# Editing a nanobody against a ubiquitin-like domain

The target is a ubiquitin-like domain-containing protein from an animal, possibly just one domain of it, and the binder is a 125-residue nanobody.

Target sequence: MPKVKLHYTLEGDTSVIATLSANISKMEFIFRGLPGAPENYKPTKLETADGSPITDYSLPPPDTVYVVGIKV

Starting nanobody: QVQLVESGGGSVQAGGSLRLSCVASGDTSSIQAMGWFRQAPGKEREGVAALIVRTGSTYYADSVKGRFTVSLDNAKNTVYLQMNSLKPEDTALYYCAAKARVRYSSGIRIFETYWGQGTQVTVSA

Predicted complex (target, then binder):
């Protein structure tokens, strides 16, 4: 099963604040799929490495996912 | 906020059937996906079935394909898990889950996952 690399960022900032590689099942991607998220962090959107939005959870995740969020 | 309440668990002999229900309340229009997870003692919680609300697409763990069916009644905000041909290995606490996109502050929406408290399914040989 291919690994997915997750880069965590903040809205309005391109800097990566955390990174994790994990094997992610479809149901984990749909419901839980944010292992390694920083403390006090709420995701707002998911993007591909080129900045395109990921909105179709029925597709396999790409090799790299940028998780964009806010500190709470 | 979204609240989830499961029901329909119980004890059944192998080969039997059960139907689980999960009623969603609160901000149900924000829900994008619903599904079922299960956890047996000493094991990690695993995904069982999922349904995407907008498209009706469904997904199943390999161990339950052909035996379990997830469905949604939008009018009742209720997701079901029909479990047929049950095996002792299906014994677990079954949890309903909902993925929603909710308002956090002015102009910001976040993803949240909500979980029910679970309903026990026990399958005896």

The site spans the target's helical Lys26, Met27, Ile30 and Phe31, strand residues Lys42, Pro43, Thr44 and Ile70, and loop residues Arg32, Tyr57, Ser58 and Val72. Numbering is sequential along each chain, rather than by an antibody scheme.

Every structure and binding outcome here comes from computation, not experiment. Each round edits the template, the best nanobody so far, and is judged against it.

## Ala97Tyr and Tyr104Met

In the binder's CDR3, Ala97 rests on target Phe31, and Tyr104 on target Ile70 and Val72. Would we anticipate weaker predicted binding with Ala97Tyr and Tyr104Met?

Yes, much weaker binding is predicted, and no reliable pose emerges. Tyrosine may crowd target Phe31, though either edit could be responsible.

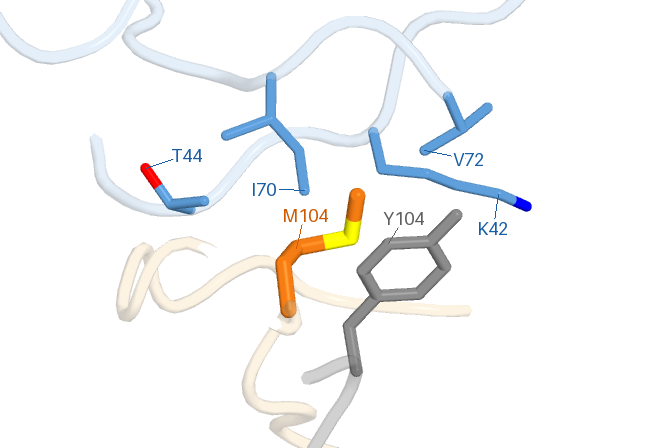
Tyr104Met overlaid on the earlier pose near target Ile70 and Val72, with old side chains gray, new ones orange and target residues blue in all close-ups. Only one of the repeated predictions is pictured each time, with dashes for its possible hydrogen bonds; some don't hold up in repeat predictions, and the text doesn't count them.

## Ala50Leu and Thr113Asp

Ala50 in CDR2 touches target Met27 and Phe31, while Thr113 in CDR3 touches that phenylalanine and hydrogen-bonds to its backbone. Should we expect Ala50Leu with Thr113Asp to boost binding?

No, expect a steep decline, with the pose uncertain. Extra bulk or a charge beside the hydrophobic ring could each explain it.

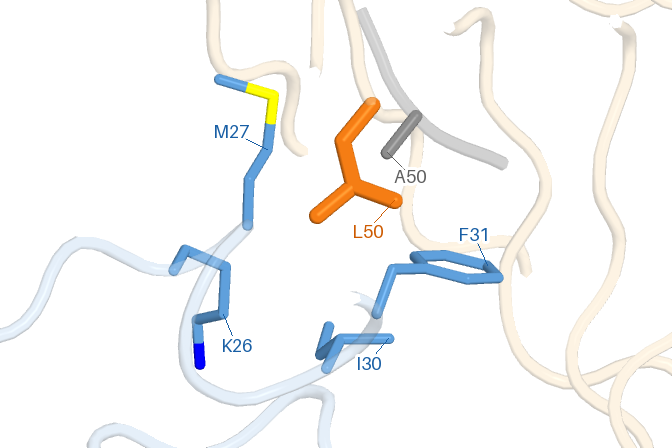
Ala50Leu beside target Met27, Ile30 and Phe31.

## Ala50Ser

Ala50 offers target Met27 and Phe31 just a methyl group. Is Ala50Ser likely to strengthen binding?

No, it probably weakens it, and the placement is doubtful. A hydroxyl may be a poor match for these nonpolar neighbours.

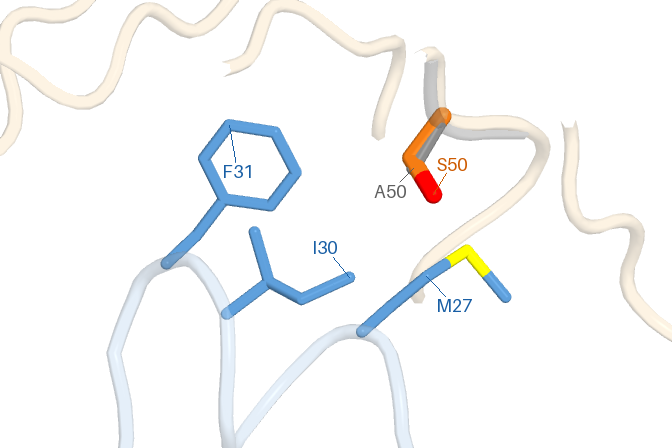
Ala50Ser overlaid on the earlier pose near target Met27 and Phe31.

## Ser29Phe and Arg101Ile

Ser29 in CDR1 has no lasting contact, while Arg101 in CDR3 hydrogen-bonds to the backbone of target Thr44. Are Ser29Phe and Arg101Ile together harmful or helpful?

Harmful, the prediction says, and it offers no dependable pose. Isoleucine's side chain cannot make that bond, but the phenylalanine may also contribute.

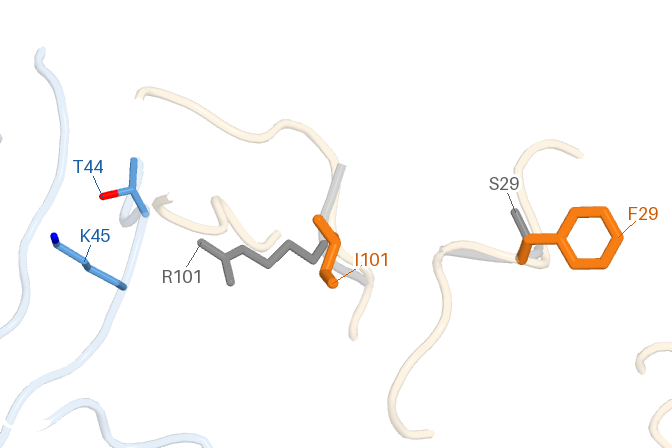
Ser29Phe and Arg101Ile overlaid on the earlier pose, with target Thr44 and Lys45.

## Tyr104Trp and Ile110Phe

Tyr104 covers target Ile70 and Val72, and Ile110, also in CDR3, leans on target Lys42. How does predicted binding shift, if at all, with Tyr104Trp and Ile110Phe?

It shifts downward, and the pose is unresolved. Both side chains grow, so perhaps one no longer fits.

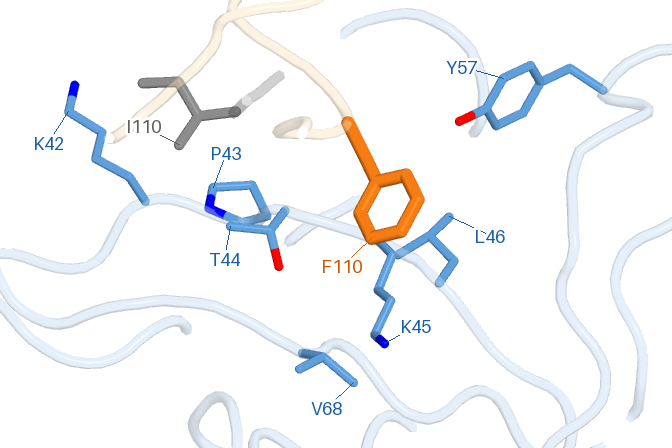
Ile110Phe overlaid on the earlier pose near target Lys42, Pro43 and Thr44.

## Lys99Gly

Lys99 in CDR3 lies against target Phe31 and hydrogen-bonds to the backbone of target Ile30. Would the Lys99Gly variant be expected to bind less well?

No, it is predicted to bind better, and this becomes the template. Glycine only grazes target Phe31, so its own contacts do not explain the gain. Removing the lysine may relieve crowding or spare the cost of burying a charge.

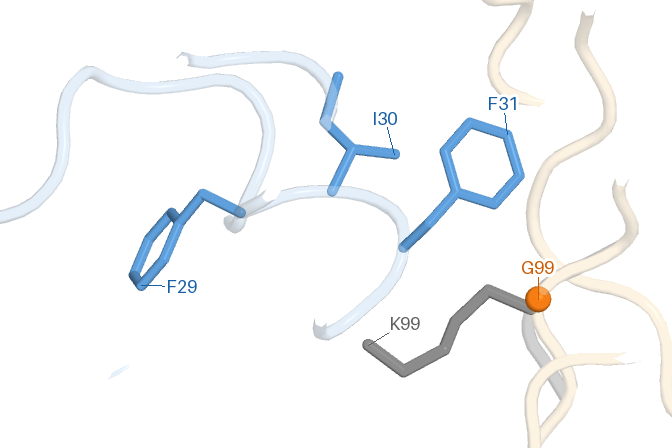
Lys99Gly beside target Ile30 and Phe31.

## Arg101Lys and Phe111Asn

Arg101 now just brushes target Thr44. Phe111 in CDR3 contacts target Arg32, Pro43, Thr44, Lys45 and Tyr57, sharing a backbone hydrogen bond with the proline. Should we expect a boost from Arg101Lys with Phe111Asn?

No, expect binding to fall sharply, with no trustworthy pose. Losing so well-connected a ring is the likelier cause, though it is not isolated.

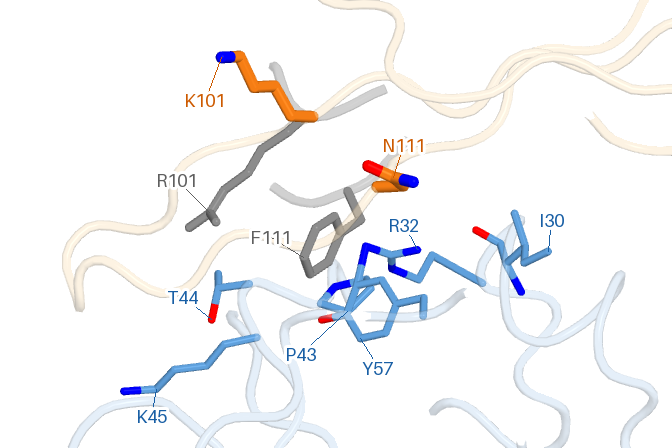
Arg101Lys and Phe111Asn overlaid on the earlier pose near target Arg32, Pro43 and Thr44.

## Ile110Val and Phe111Trp

Ile110 touches target Lys42 and Ile70, and Phe111 spreads over target Arg32, Pro43 and their neighbours. Are Ile110Val and Phe111Trp likely to strengthen binding?

Yes, likely, and both join the template. Valine keeps isoleucine's contacts. Tryptophan retains the bond to target Pro43, lies against target Phe31 and Arg32, and adds a hydrogen bond to that phenylalanine's backbone. Binder Ile108 gains target Glu11 and Thr44, while binder Ile52 and Thr113 lose some packing. Tryptophan's ring NH, which phenylalanine lacks, may help, but the credit belongs to the pair.

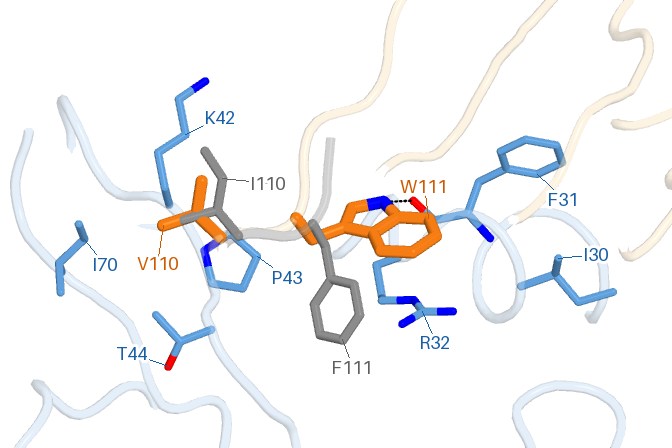
Ile110Val and Phe111Trp among target Phe31, Arg32, Lys42, Pro43 and Ile70.

## Arg101Asn and Trp111Phe

Arg101 skims target Thr44, while Trp111 bonds to the backbones of target Phe31 and Pro43. Is Arg101Asn with Trp111Phe harmful or helpful?

Very harmful, by prediction. Asparagine makes no lasting contact. Phenylalanine still lies against target Phe31 and Arg32 but gives up the hydrogen bond to the former. That bond may matter, although the arginine is gone too.

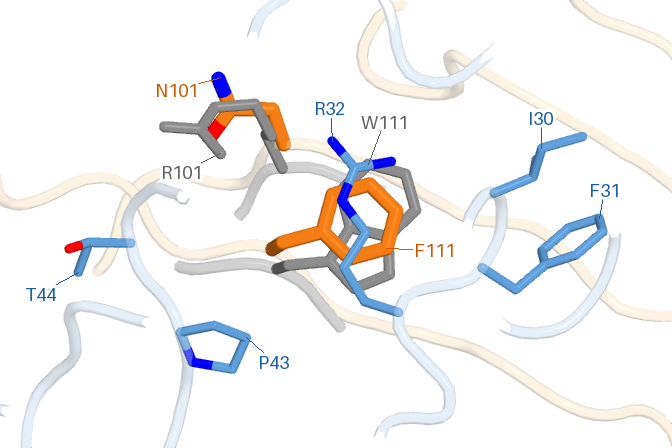
Arg101Asn and Trp111Phe with target Phe31, Arg32, Pro43 and Thr44.

## Tyr59Glu and Gly99Arg

Tyr59 in CDR2 covers target Lys26, Met27, Ile30 and Ser58, hydrogen-bonding to the serine. Gly99 hardly reaches target Phe31. Which way does modelled binding move with Tyr59Glu and Gly99Arg?

Far downward. Glutamate keeps only target Lys26, forming a salt bridge. Arginine settles on target Phe31, and binder Trp111 loses both its packing and its hydrogen bond there, suggesting competition for space.

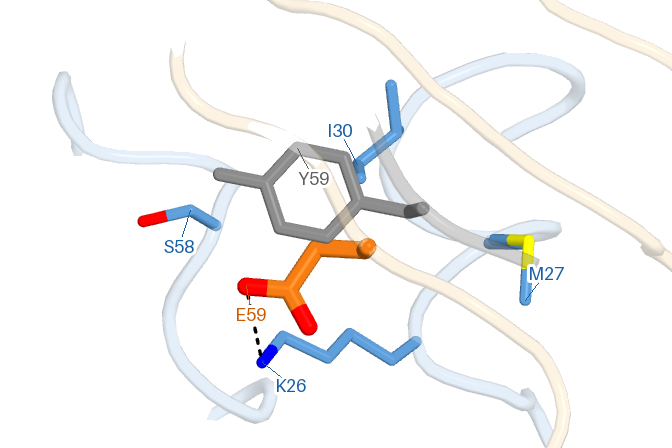
Tyr59Glu near target Lys26, Met27, Ile30 and Ser58.

## Gly99Lys

Gly99 has only a faint contact with target Phe31. Would we anticipate weaker computed binding from Gly99Lys alone?

Yes, far weaker binding is predicted. Lysine contacts target Phe31 and Arg32 and hydrogen-bonds to the phenylalanine's backbone, while binder Trp111 again loses its hold on that residue. A long, charged side chain here seems to displace more useful contacts than it supplies.

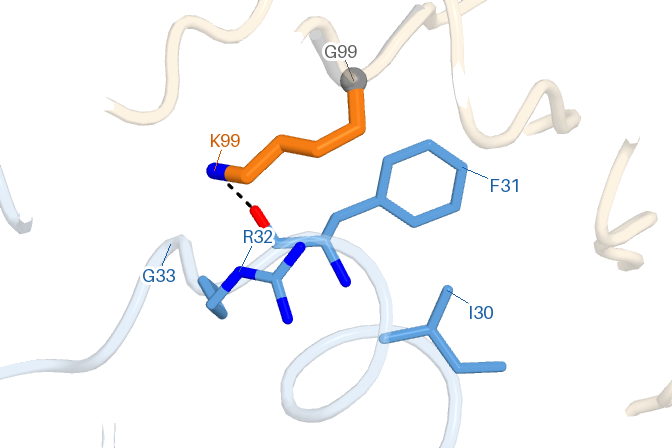
Gly99Lys beside target Phe31 and Arg32.

## Val110Arg

Val110 sits against target Lys42 and Ile70. Should we expect Val110Arg to boost binding?

No, expect a decline. Arginine forms a salt bridge with target Glu11 and touches target Thr44 and Ile70, but leaves target Lys42. Contacts shuffle elsewhere, with binder Tyr104 losing target Ile70. A compact nonpolar residue may seat this loop better.

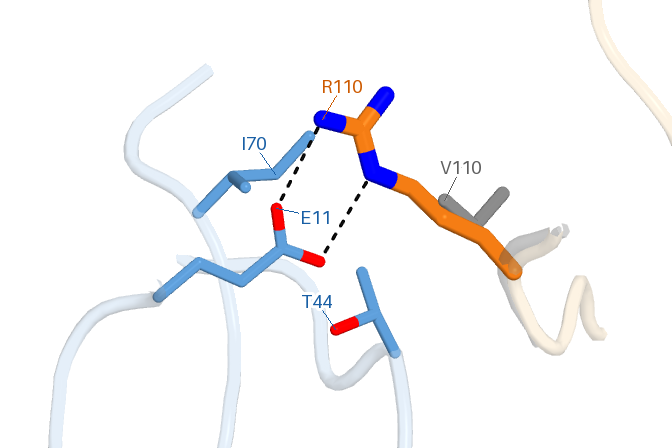
Val110Arg near target Glu11, Thr44 and Ile70, with the old binder overlaid on the new pose.

## Tyr59Ile and Tyr104His

Tyr59 spans target Lys26, Met27, Ile30 and Ser58, and Tyr104 covers target Ile70 and Val72. Are Tyr59Ile and Tyr104His likely to strengthen binding?

No, they probably weaken it greatly. Isoleucine keeps the helix contacts but loses target Ser58, histidine keeps both partners, and binder Trp111 loses its bond to target Phe31. Smaller side chains may support the interface less well, though the blame cannot be divided.

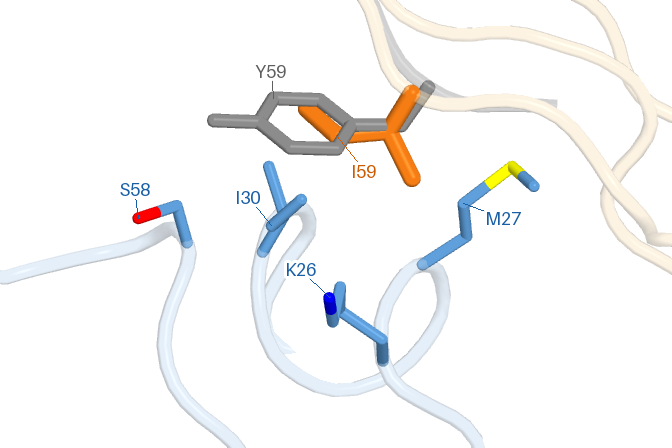
Tyr59Ile near target Lys26, Met27, Ile30 and Ser58.

## Tyr59Glu

Tyr59 lays its ring on the target helix and hydrogen-bonds to target Ser58. Is Tyr59Glu on its own harmful or helpful?

Harmful to predicted binding, though less so than with Gly99Arg. Glutamate touches target Ile30 and forms a salt bridge with target Lys26, but loses target Met27 and Ser58. An exposed ion pair presumably cannot repay the ring's broad coverage.

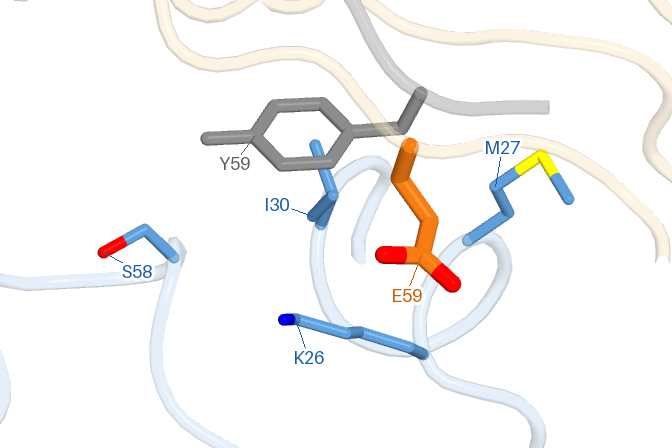
Tyr59Glu alongside target Lys26, Met27, Ile30 and Ser58.

## Tyr59Glu and Trp111Asp

Tyr59 rests on the target helix, while Trp111 links target Phe31, Arg32 and Pro43. What happens to computed binding with Tyr59Glu and Trp111Asp?

It drops steeply, and no credible pose remains. Since Tyr59Glu alone costs less, aspartate appears to add damage, probably by replacing a large ring with a small charge.

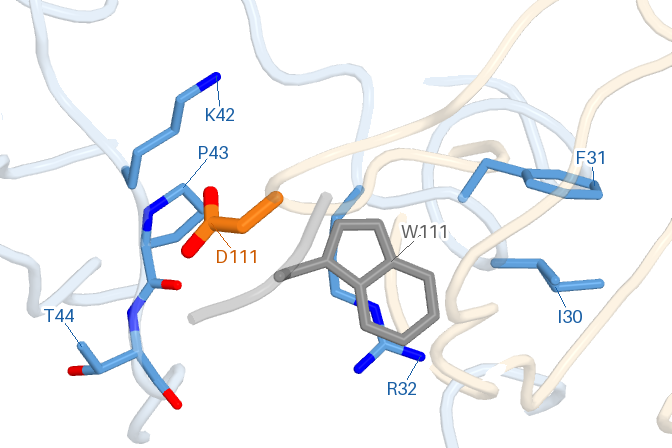
Trp111Asp overlaid on the earlier pose near target Phe31, Arg32 and Pro43.

## Tyr104Asp

Tyr104 lies across target Ile70 and Val72. Would the Tyr104Asp variant be expected to bind less well?

Yes, weaker binding is predicted. Aspartate reaches only target Ile70, and binder Ile108 loses target Glu11 and Thr44. A short, charged side chain seems ill-suited to this hydrophobic patch.

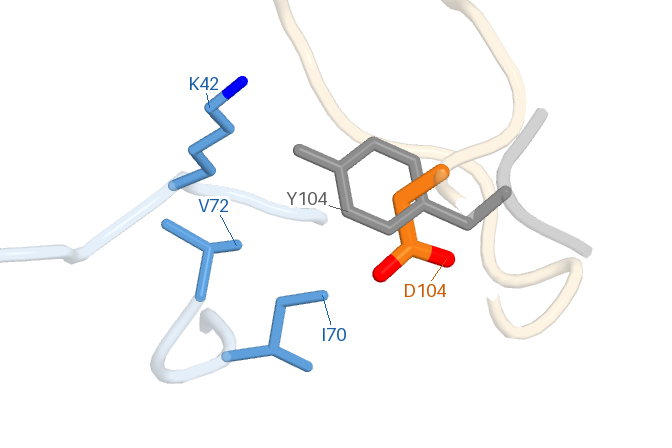
Tyr104Asp near target Ile70 and Val72.

## Ile52Leu and Ser57Tyr

In CDR2, Ile52 scarcely meets target Ile30, and Ser57 has no persistent contact. Should we expect Ile52Leu with Ser57Tyr to boost binding?

Yes, a large boost is likely, and both enter the template. Leucine fits against target Ile30, Tyr57 and Ser58, and the binder's new Tyr57 rests on target Ser58. Binder Tyr59 gives up target Ile30 and Ser58, hydrogen bond included. Together, the new residues seem to cover this edge of the site better.

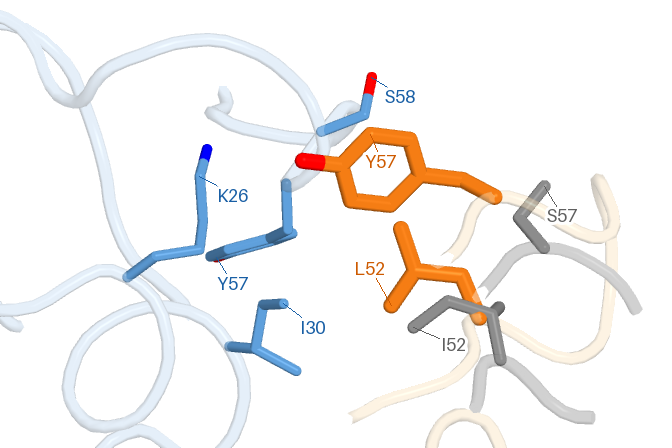
Ile52Leu and Ser57Tyr beside target Ile30, Tyr57 and Ser58.

## Leu52Tyr

Leu52 nestles against target Ile30, Tyr57 and Ser58. Is Leu52Tyr likely to strengthen binding?

No, it probably weakens it severely. Tyrosine keeps the first two contacts and loses the serine. That small change hardly explains so large a fall, but the rigid ring may fit poorly.

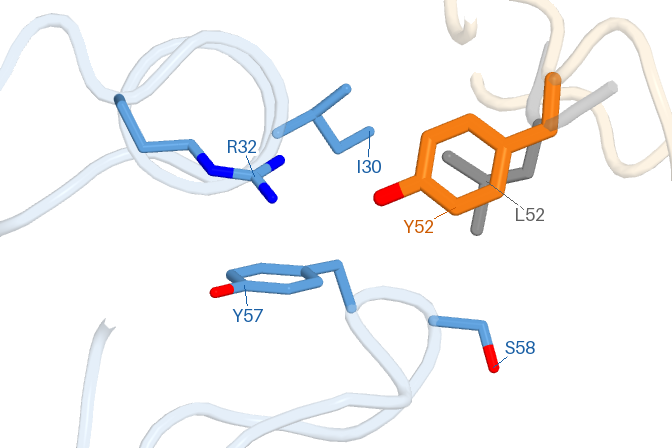
Leu52Tyr near target Ile30, Tyr57 and Ser58.

## Ala98Met

Ala98 in CDR3 is at the fringe of target Phe31. Is Ala98Met harmful or helpful?

Neither, as predicted binding stays about level, and the template keeps alanine. Methionine makes equally little contact, though binder Ala50 loses target Phe31. The added length seems to find nothing to grip.

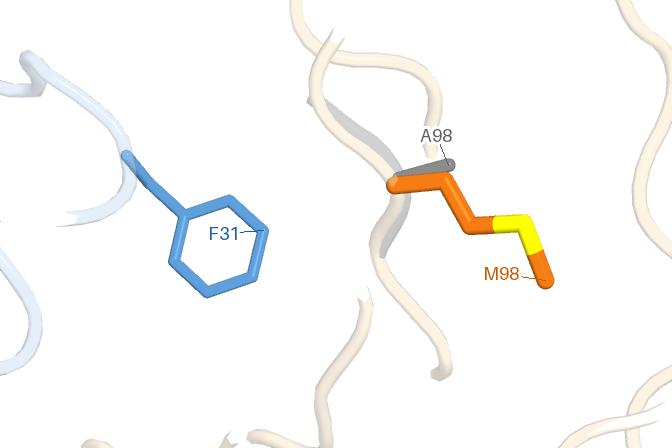
Ala98Met near target Phe31.

## The final design and the target's preferences

The best design carries Ile52Leu, Ser57Tyr, Lys99Gly, Ile110Val and Phe111Trp. It is predicted to bind far better than the start, with a confidently modelled interface.

Final nanobody: QVQLVESGGGSVQAGGSLRLSCVASGDTSSIQAMGWFRQAPGKEREGVAALLVRTGYTYYADSVKGRFTVSLDNAKNTVYLQMNSLKPEDTALYYCAAGARVRYSSGIRVWETYWGQGTQVTVSA

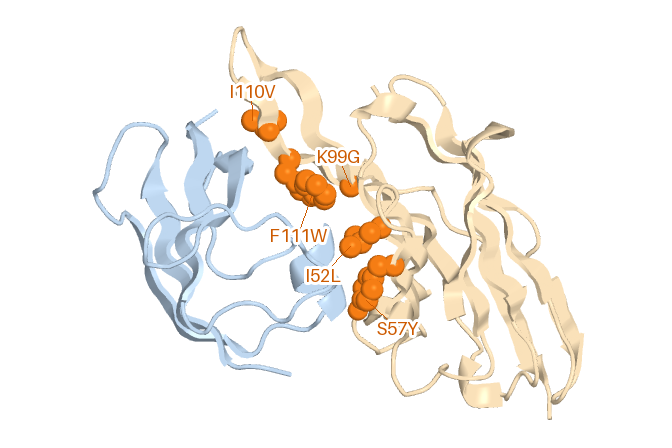
The final complex, target pale blue and binder pale orange, with side chains that differ from the start as orange spheres.

What does this target want? The predictions favor a close, largely nonpolar fit around its Phe31, lined by binder Ala33, Phe37, Ala50 and Ala97. Glycine at binder position 99 appears to leave room for Trp111, which bonds to the backbones of target Phe31 and Pro43.

On one flank, they favor binder Leu52 and Tyr57 together against target Ile30, Tyr57 and Ser58, with binder Tyr59 over target Lys26 and Met27. On the other, they favor binder Tyr104 and a compact Val110 around target Ile70. Binder Arg101, Glu112 and Thr113 keep polar links to target Thr44, Lys42 and Phe31, respectively, though none is tested alone.

The predictions disfavor long, charged residues at binder position 99, serine at 50, tyrosine at 52, and small polar replacements for the rings at 59, 104 and 111. Even the new salt bridges from binder positions 59 and 110 come with weaker predicted binding, so they appear a poor trade for well-fitted packing.